A binder for this site on the DUF4314 domain-containing protein from Desulfonatronospira had to span two kinds of surface: loops rich in acidic side chains, and helices bearing aromatic and aliphatic ones. Carboxylates are costly to strip of water, whereas nonpolar groups favor burial. The starting design, a 74-residue minibinder, approached both surfaces with a pair of helices.

Target sequence: MRKSIMKAGDSVVVKSGTKDPDLEIDIGGWQGRIVEIDKNQKTFLIEWDSHTLKHMPSEVIEQCEAMNWDWERMYLYQEDIDPADPRDNNEDRENISSHLNNKYSWAGLGEEGKRILNVLEKAKSGDDIDAFVSV

Starting binder: MTKAQRIRRLRQHIAFYNDAIAILEEALRRGEERGMSEERRREIEEAIASLRRIVRETERQLFYELYLAPPDNQ

A model of the two together, with the target as the first chain:
Amino acid sequence: MRKSIMKAGDSVVVKSGTKDPDLEIDIGGWQGRIVEIDKNQKTFLIEWDSHTLKHMPSEVIEQCEAMNWDWERMYLYQEDIDPADPRDNNEDRENISSHLNNKYSWAGLGEEGKRILNVLEKAKSGDDIDAFVSV
Amino acid sequence: MTKAQRIRRLRQHIAFYNDAIAILEEALRRGEERGMSEERRREIEEAIASLRRIVRETERQLFYELYLAPPDNQ
Repeated sequence: MRKSIMKAGDSVVVKSGTKDPDLEIDIGGWQGRIVEIDKNQKTFLIEWDSHTLKHMPSEVIEQCEAMNWDWERMYLYQEDIDPADPRDNNEDRENISSHLNNKYSWAGLGEEGKRILNVLEKAKSGDDIDAFVSV
Repeated sequence: MTKAQRIRRLRQHIAFYNDAIAILEEALRRGEERGMSEERRREIEEAIASLRRIVRETERQLFYELYLAPPDNQ
């Protein structure tokens, strides 16, 4: 491996003791992959891996959804992250991301979102043929 | 949270809701060919109408962030 120069695709972990000032939560140990580098601001856009997403507190996701904040990615400085071995692959991440987006994007719309999701799930499954099941 | 992060999430939501509309519109087309109850058709049409309103609202928020919101502090 070349010198410790971080690049897109590299897996990184947030150093112990790091807090997100907006959410006021401890993010030490969160892990993801670099998806964007801003050399001018010396920041890295980290896309959280499947393990981090699976354990993300529902309160964090709900707060982000209420504020239109991106809970799947975060800008971090180089001094806040270390290289780490990957814990998943892209398919693992995309599966949990899709699940959480379905859960929280519809839930954020309240009862209207629940109704739409029910209609959408029937359409995706092919349950649009009028059988006996209507509740 | 930065303006860029808010814009990114708003764009993600718009795409998410438009994808749902596309699925529901395809369901309506299939129902025309296979037969669909009036109740089911109305239900799908109402969901599409709700999603289009939500998309318009989300697009207005995106427009605000792109063109009207003050820049992030420097």

Each trial made one mutation in the running best, initially the starting design, and was compared with it. All structures and binding effects here came from computation, not experiment.

## Trial 1: R9E

Consider R9E, which was predicted to worsen binding greatly. In the binder's first helix, R9 had formed salt bridges with target E65 and E72, hydrogen-bonded to N101 and lain along the loop from N68 to W71. Glutamate gave this up and put a negative charge near target E65 and D70, probably adding repulsion. Binder M1, R6 and L10 also lost contacts.

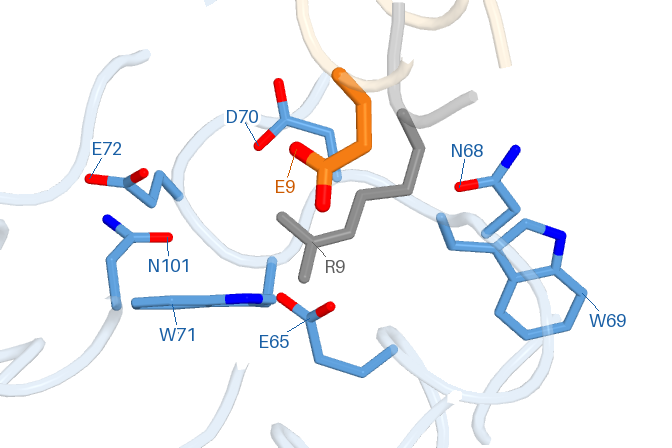
R9E beside target E65, N68 to E72 and N101, with the old side chain gray, the new one orange and target residues blue. The close-ups each come from a single predicted structure, whose polar contacts are dashed; the discussion ignores those that don't recur across predictions.

## Trial 2: E43D

The E43D variant showed essentially unchanged predicted binding. E43, in the binder's second helix, had rested against target V119, which the shorter aspartate only grazed. Binder I44 picked up contact with V119, and binder A47 with target I116, perhaps compensating. The mutation was not kept.

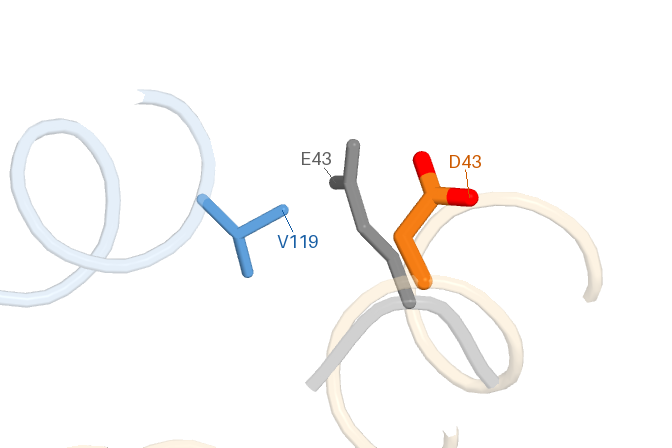
E43D and target V119.

## Trial 3: I44L

As far as predicted binding went, I44L was roughly neutral. This second-helix isoleucine had only skimmed target V119 and D128, and leucine skimmed V119 alone, so little seemed to be at stake. Binder R40 lost its hydrogen bond to the target's V119 backbone but met D130. Isoleucine stayed.

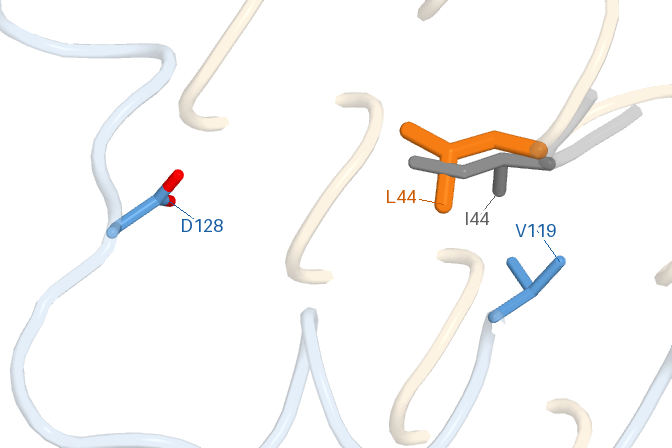
I44L with target V119 and D128.

## Trial 4: R6L

With R6L, the binder was predicted to hold the target less firmly. R6, early in the first helix, had leaned on target W69. Leucine settled against target N68 instead, and binder Q61 lost its hydrogen bond to that asparagine. Leucine may have disturbed the fit around N68, and it was dropped.

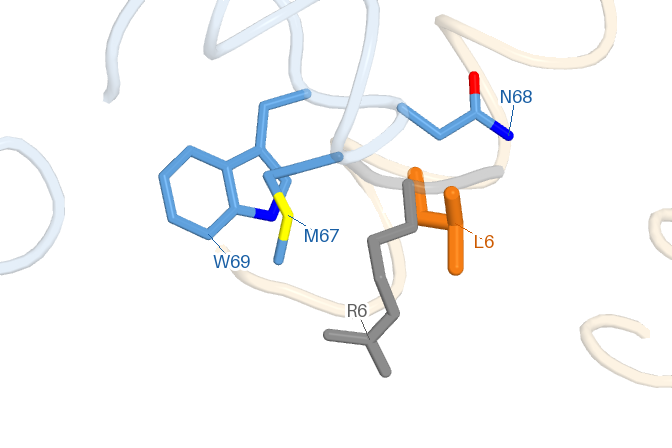
R6L with target M67, N68 and W69.

## Trial 5: Y17V

Consider next Y17V, which weakened computed binding sharply. Midway along the binder's first helix, Y17 had covered target W106 and L109. Valine reached only W106, and binder M1, Q5 and R6 lost contacts as well. A small, branched side chain probably could not fill the space of the aromatic ring.

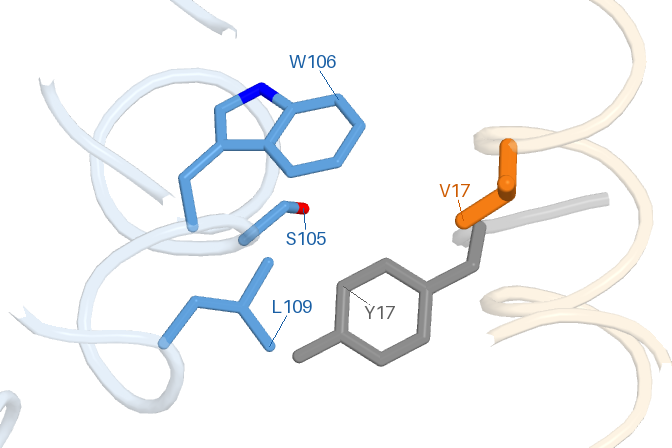
Y17V with target S105, W106 and L109.

## Trial 6: Y17H

The Y17H variant showed poorer predicted binding, though the drop was smaller than with valine. Histidine likewise kept target W106 and lost L109, while binder R6 left target W69. Both results suggested that this position needed enough reach to cover L109, with a smaller, more polar ring only a partial substitute. Tyrosine was retained.

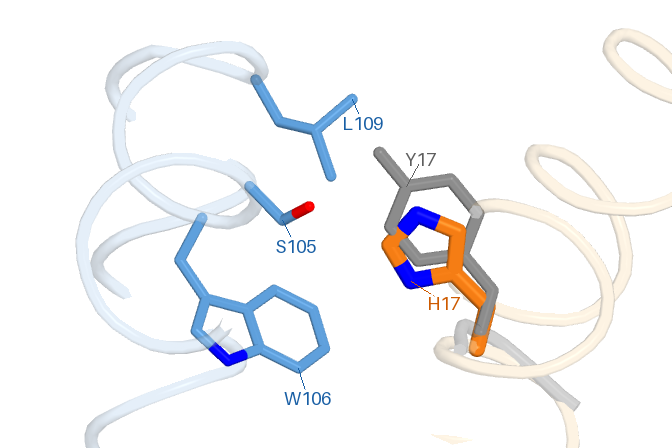
Y17H with target S105, W106 and L109.

## Trial 7: R6V

For predicted binding, R6V was beneficial, and it became the running best. Where arginine had lain against target W69, valine just brushed N68 and W69. Binder R9 also lost contact with target W69, and binder Y17 with target W106, so the contacts did not explain the gain. Since leucine had fared worse here, compactness may have mattered more than hydrophobicity.

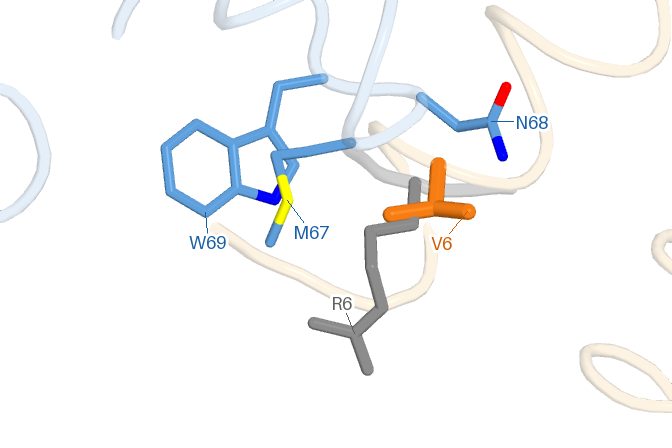
R6V with target M67, N68 and W69.

## Trial 8: A27P

With A27P, the modelled binder held the target about as firmly as the R6V design. This first-helix alanine had sat at the fringe, near target A123 and I129, and proline was equally marginal beside A123 and D128. Binder A20 lost contact with target L120. Proline often disrupts helices, but here it brought no clear cost or benefit and was not adopted.

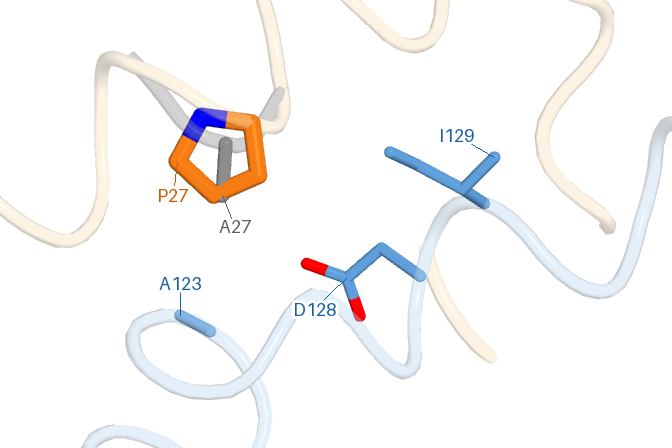
A27P with target A123, D128 and I129.

## Trial 9: Q5K

Consider Q5K, which improved predicted binding. Near the start of the binder's first helix, glutamine had touched target Y75. Lysine instead formed a salt bridge with target D22 and lay against W69, while its backbone hydrogen-bonded to that of D70.

Binder V6 gained contact with target N68, and binder R8 met target L45 and D70 while moving clear of the positively charged R73. Binder M1 left target W69, and binder S50 lost a hydrogen bond to target R115. A positive charge plausibly suited these acidic loops and helped seat this end of the helix. Q5K joined R6V in the running best.

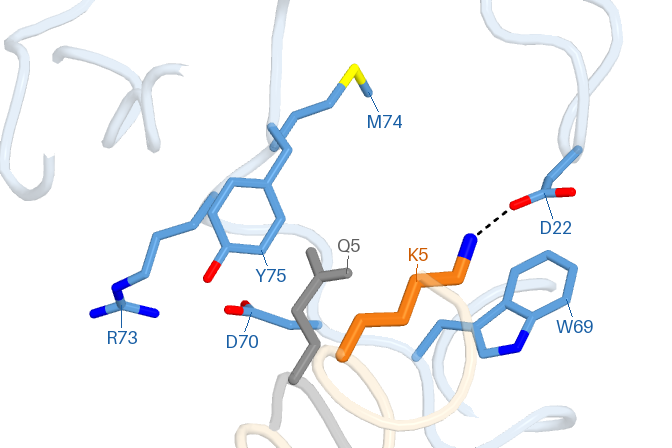
Q5K with target D22, W69, D70, R73, M74 and Y75.

## Trial 10: F16L

The F16L variant showed weaker computed binding. F16, in the binder's first helix, had spread across target N101, N102, S105 and W106, of which leucine retained only W106. Binder S50 gained contact with target E112, but that apparently did not make up for the broad, flat ring. Phenylalanine stayed.

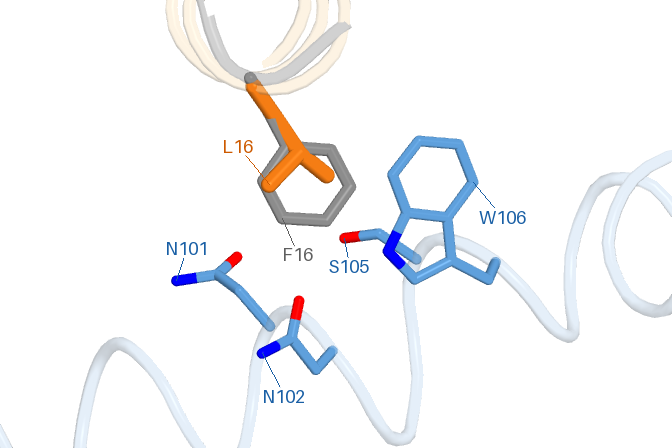
F16L with target N101, N102, S105 and W106.

## Trial 11: R9W

As far as modelled binding went, R9W was detrimental. Tryptophan hydrogen-bonded to target E65 and still lay along N68, W69 and D70. It lacked arginine's salt bridges to target E65 and E72, however, and its hydrogen bonds to N101 and S105. Binder Q12 gained a hydrogen bond to target R73, while binder L10 left target N68. Bulk seemed a poor replacement for charge, and the mutation was discarded.

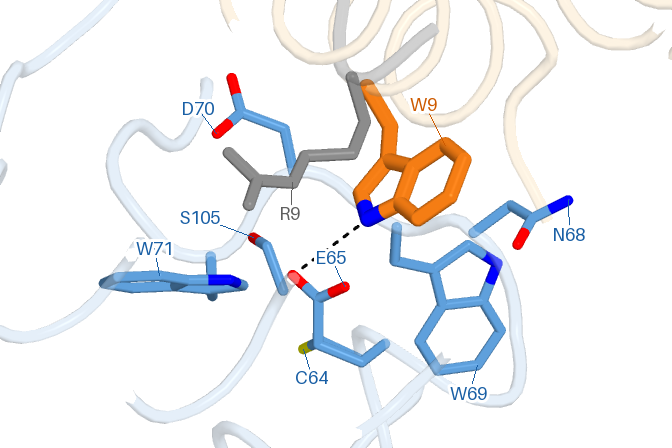
R9W with target C64, E65, N68 to W71 and S105.

## Trial 12: Q12R

With Q12R, the binder was expected to grip the target less firmly. This first-helix glutamine had made only glancing contact with target D70, E72 and R73. Arginine added a salt bridge to target E72 and a hydrogen bond to S97, and binder S50 regained its bond to target R115. Yet binder R8 again sat near target R73, and binder R9 already paired with E72. Crowded positive charges may have outweighed the new bonds, though the contacts left this uncertain. Glutamine remained.

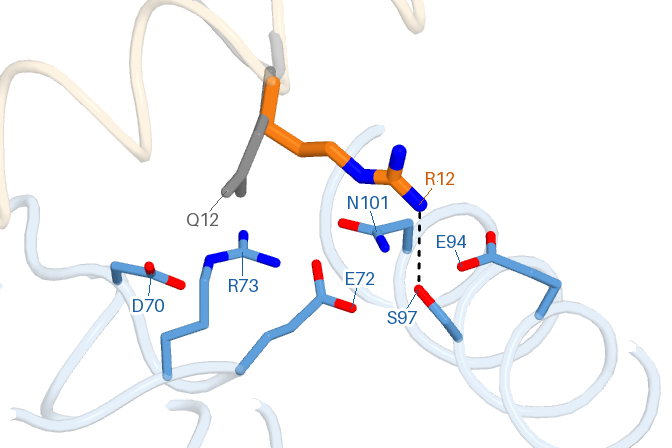
Q12R with target D70, E72, R73, E94, S97 and N101.

## Trial 13: F16K

Consider F16K, which caused a large fall in predicted binding. Lysine hydrogen-bonded to target S105 and touched W106, but lost the ring's contacts with N101 and N102. Binder R9 lost its own bond to S105, and binder V6 left target N68. Like leucine, lysine covered less surface, and partly burying its charge may have added a further cost. It was not kept.

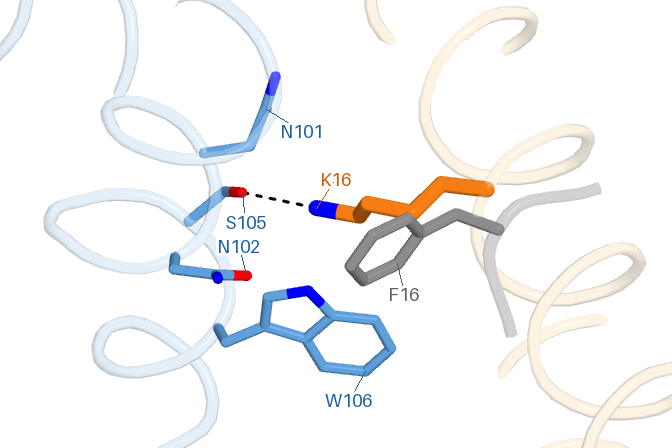
F16K with target N101, N102, S105 and W106.

## Trial 14: R9A

The R9A variant showed poorer predicted binding. Alanine still touched target N68 and W69 but supplied none of arginine's salt bridges or hydrogen bonds, although binder S50 gained a bond to target R115. Arginine stayed. With both small and large neutral replacements worse, and glutamate far worse in the earlier background, its positive charge and reach probably mattered.

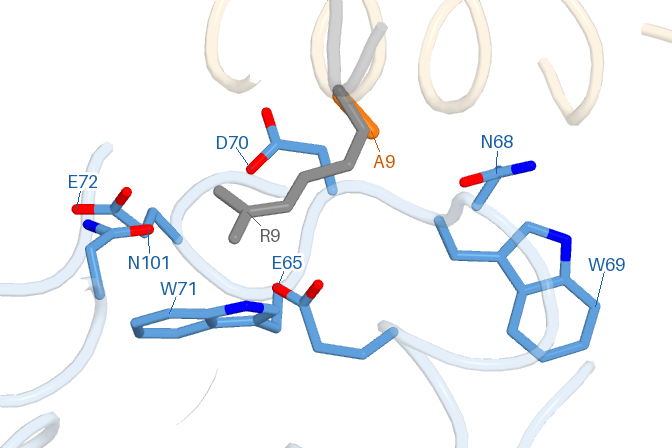
R9A with target E65, N68 to E72 and N101.

## Trial 15: R30L

In terms of computed binding, R30L was about neutral. Late in the binder's first helix, R30 had hydrogen-bonded to the backbone of target A123, whereas leucine nestled against target I129. A polar contact was traded for a nonpolar one, apparently of similar worth, and the running best stood.

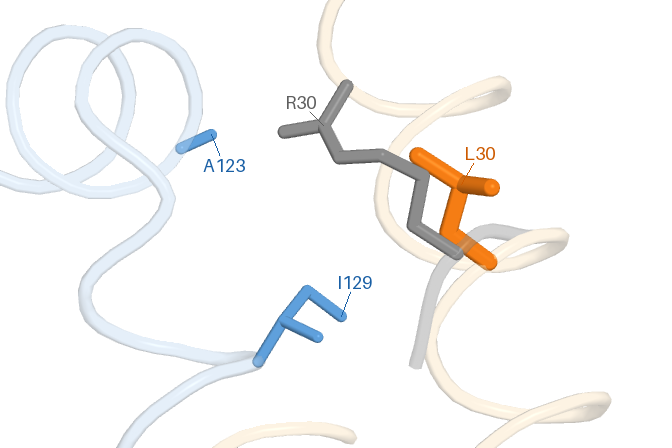
R30L with target A123 and I129.

## Trial 16: L24R

With L24R, the binder was predicted to hold the target far less firmly. L24, in the first helix, had fitted against target V119 and L120. In the variant the binder docked differently, with arginine touching target F132 and V133 and hydrogen-bonding to the backbone of F132, V133 and V135. The original nonpolar patch probably could not accommodate a charge, and the new bonds belonged to a poorer arrangement. Leucine was retained.

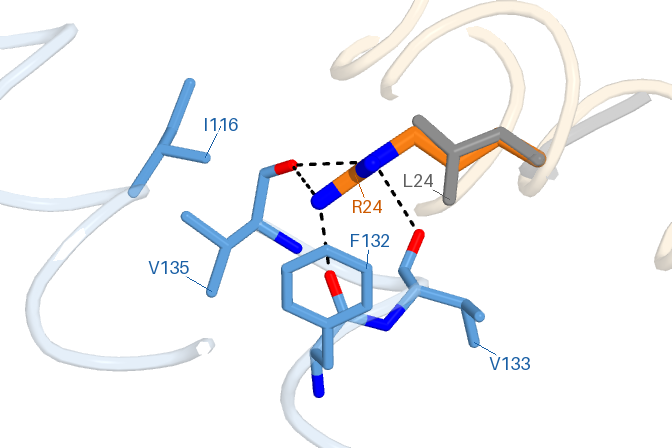
L24R with target I116, F132, V133 and V135, the earlier binder superimposed on the variant's pose.

## The final design

The best design overall carried Q5K and R6V. It was predicted to bind better than the start, and its interface was modelled with confidence.

Final binder: MTKAKVIRRLRQHIAFYNDAIAILEEALRRGEERGMSEERRREIEEAIASLRRIVRETERQLFYELYLAPPDNQ

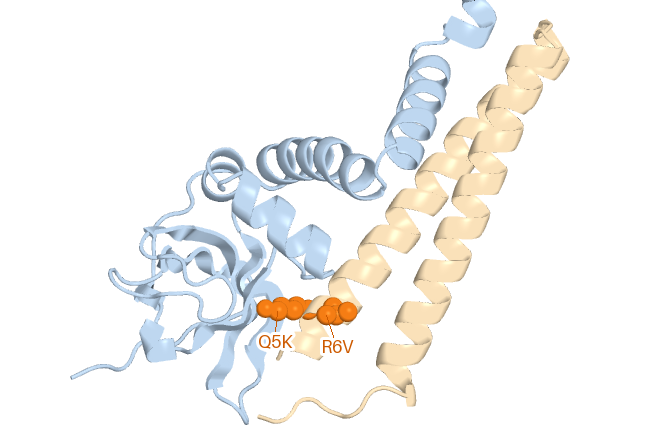
The final complex, with the target pale blue, the binder pale orange and the side chains that differ from the start shown as orange spheres.

## What the target wanted

At the acidic loops, the predictions favored well-placed positive charge: binder K5 facing target D22, and binder R9 between target E65 and E72. Compact valine did best at binder position 6. Along the target's helices, they favored large aromatics, with binder F16 across target N101, N102, S105 and W106, and binder Y17 over target W106 and L109. Binder position 24 appeared to need a nonpolar side chain against target V119 and L120.

The predictions disfavored acidic or neutral replacements at binder position 9, smaller side chains at 16 or 17, positive charge at 16 or 24, and leucine at 6. Arginine at 12 also did worse, so an extra salt bridge was no guarantee of improvement. Binder positions 27, 30, 43 and 44 tolerated the mutations tried but offered no predicted gain.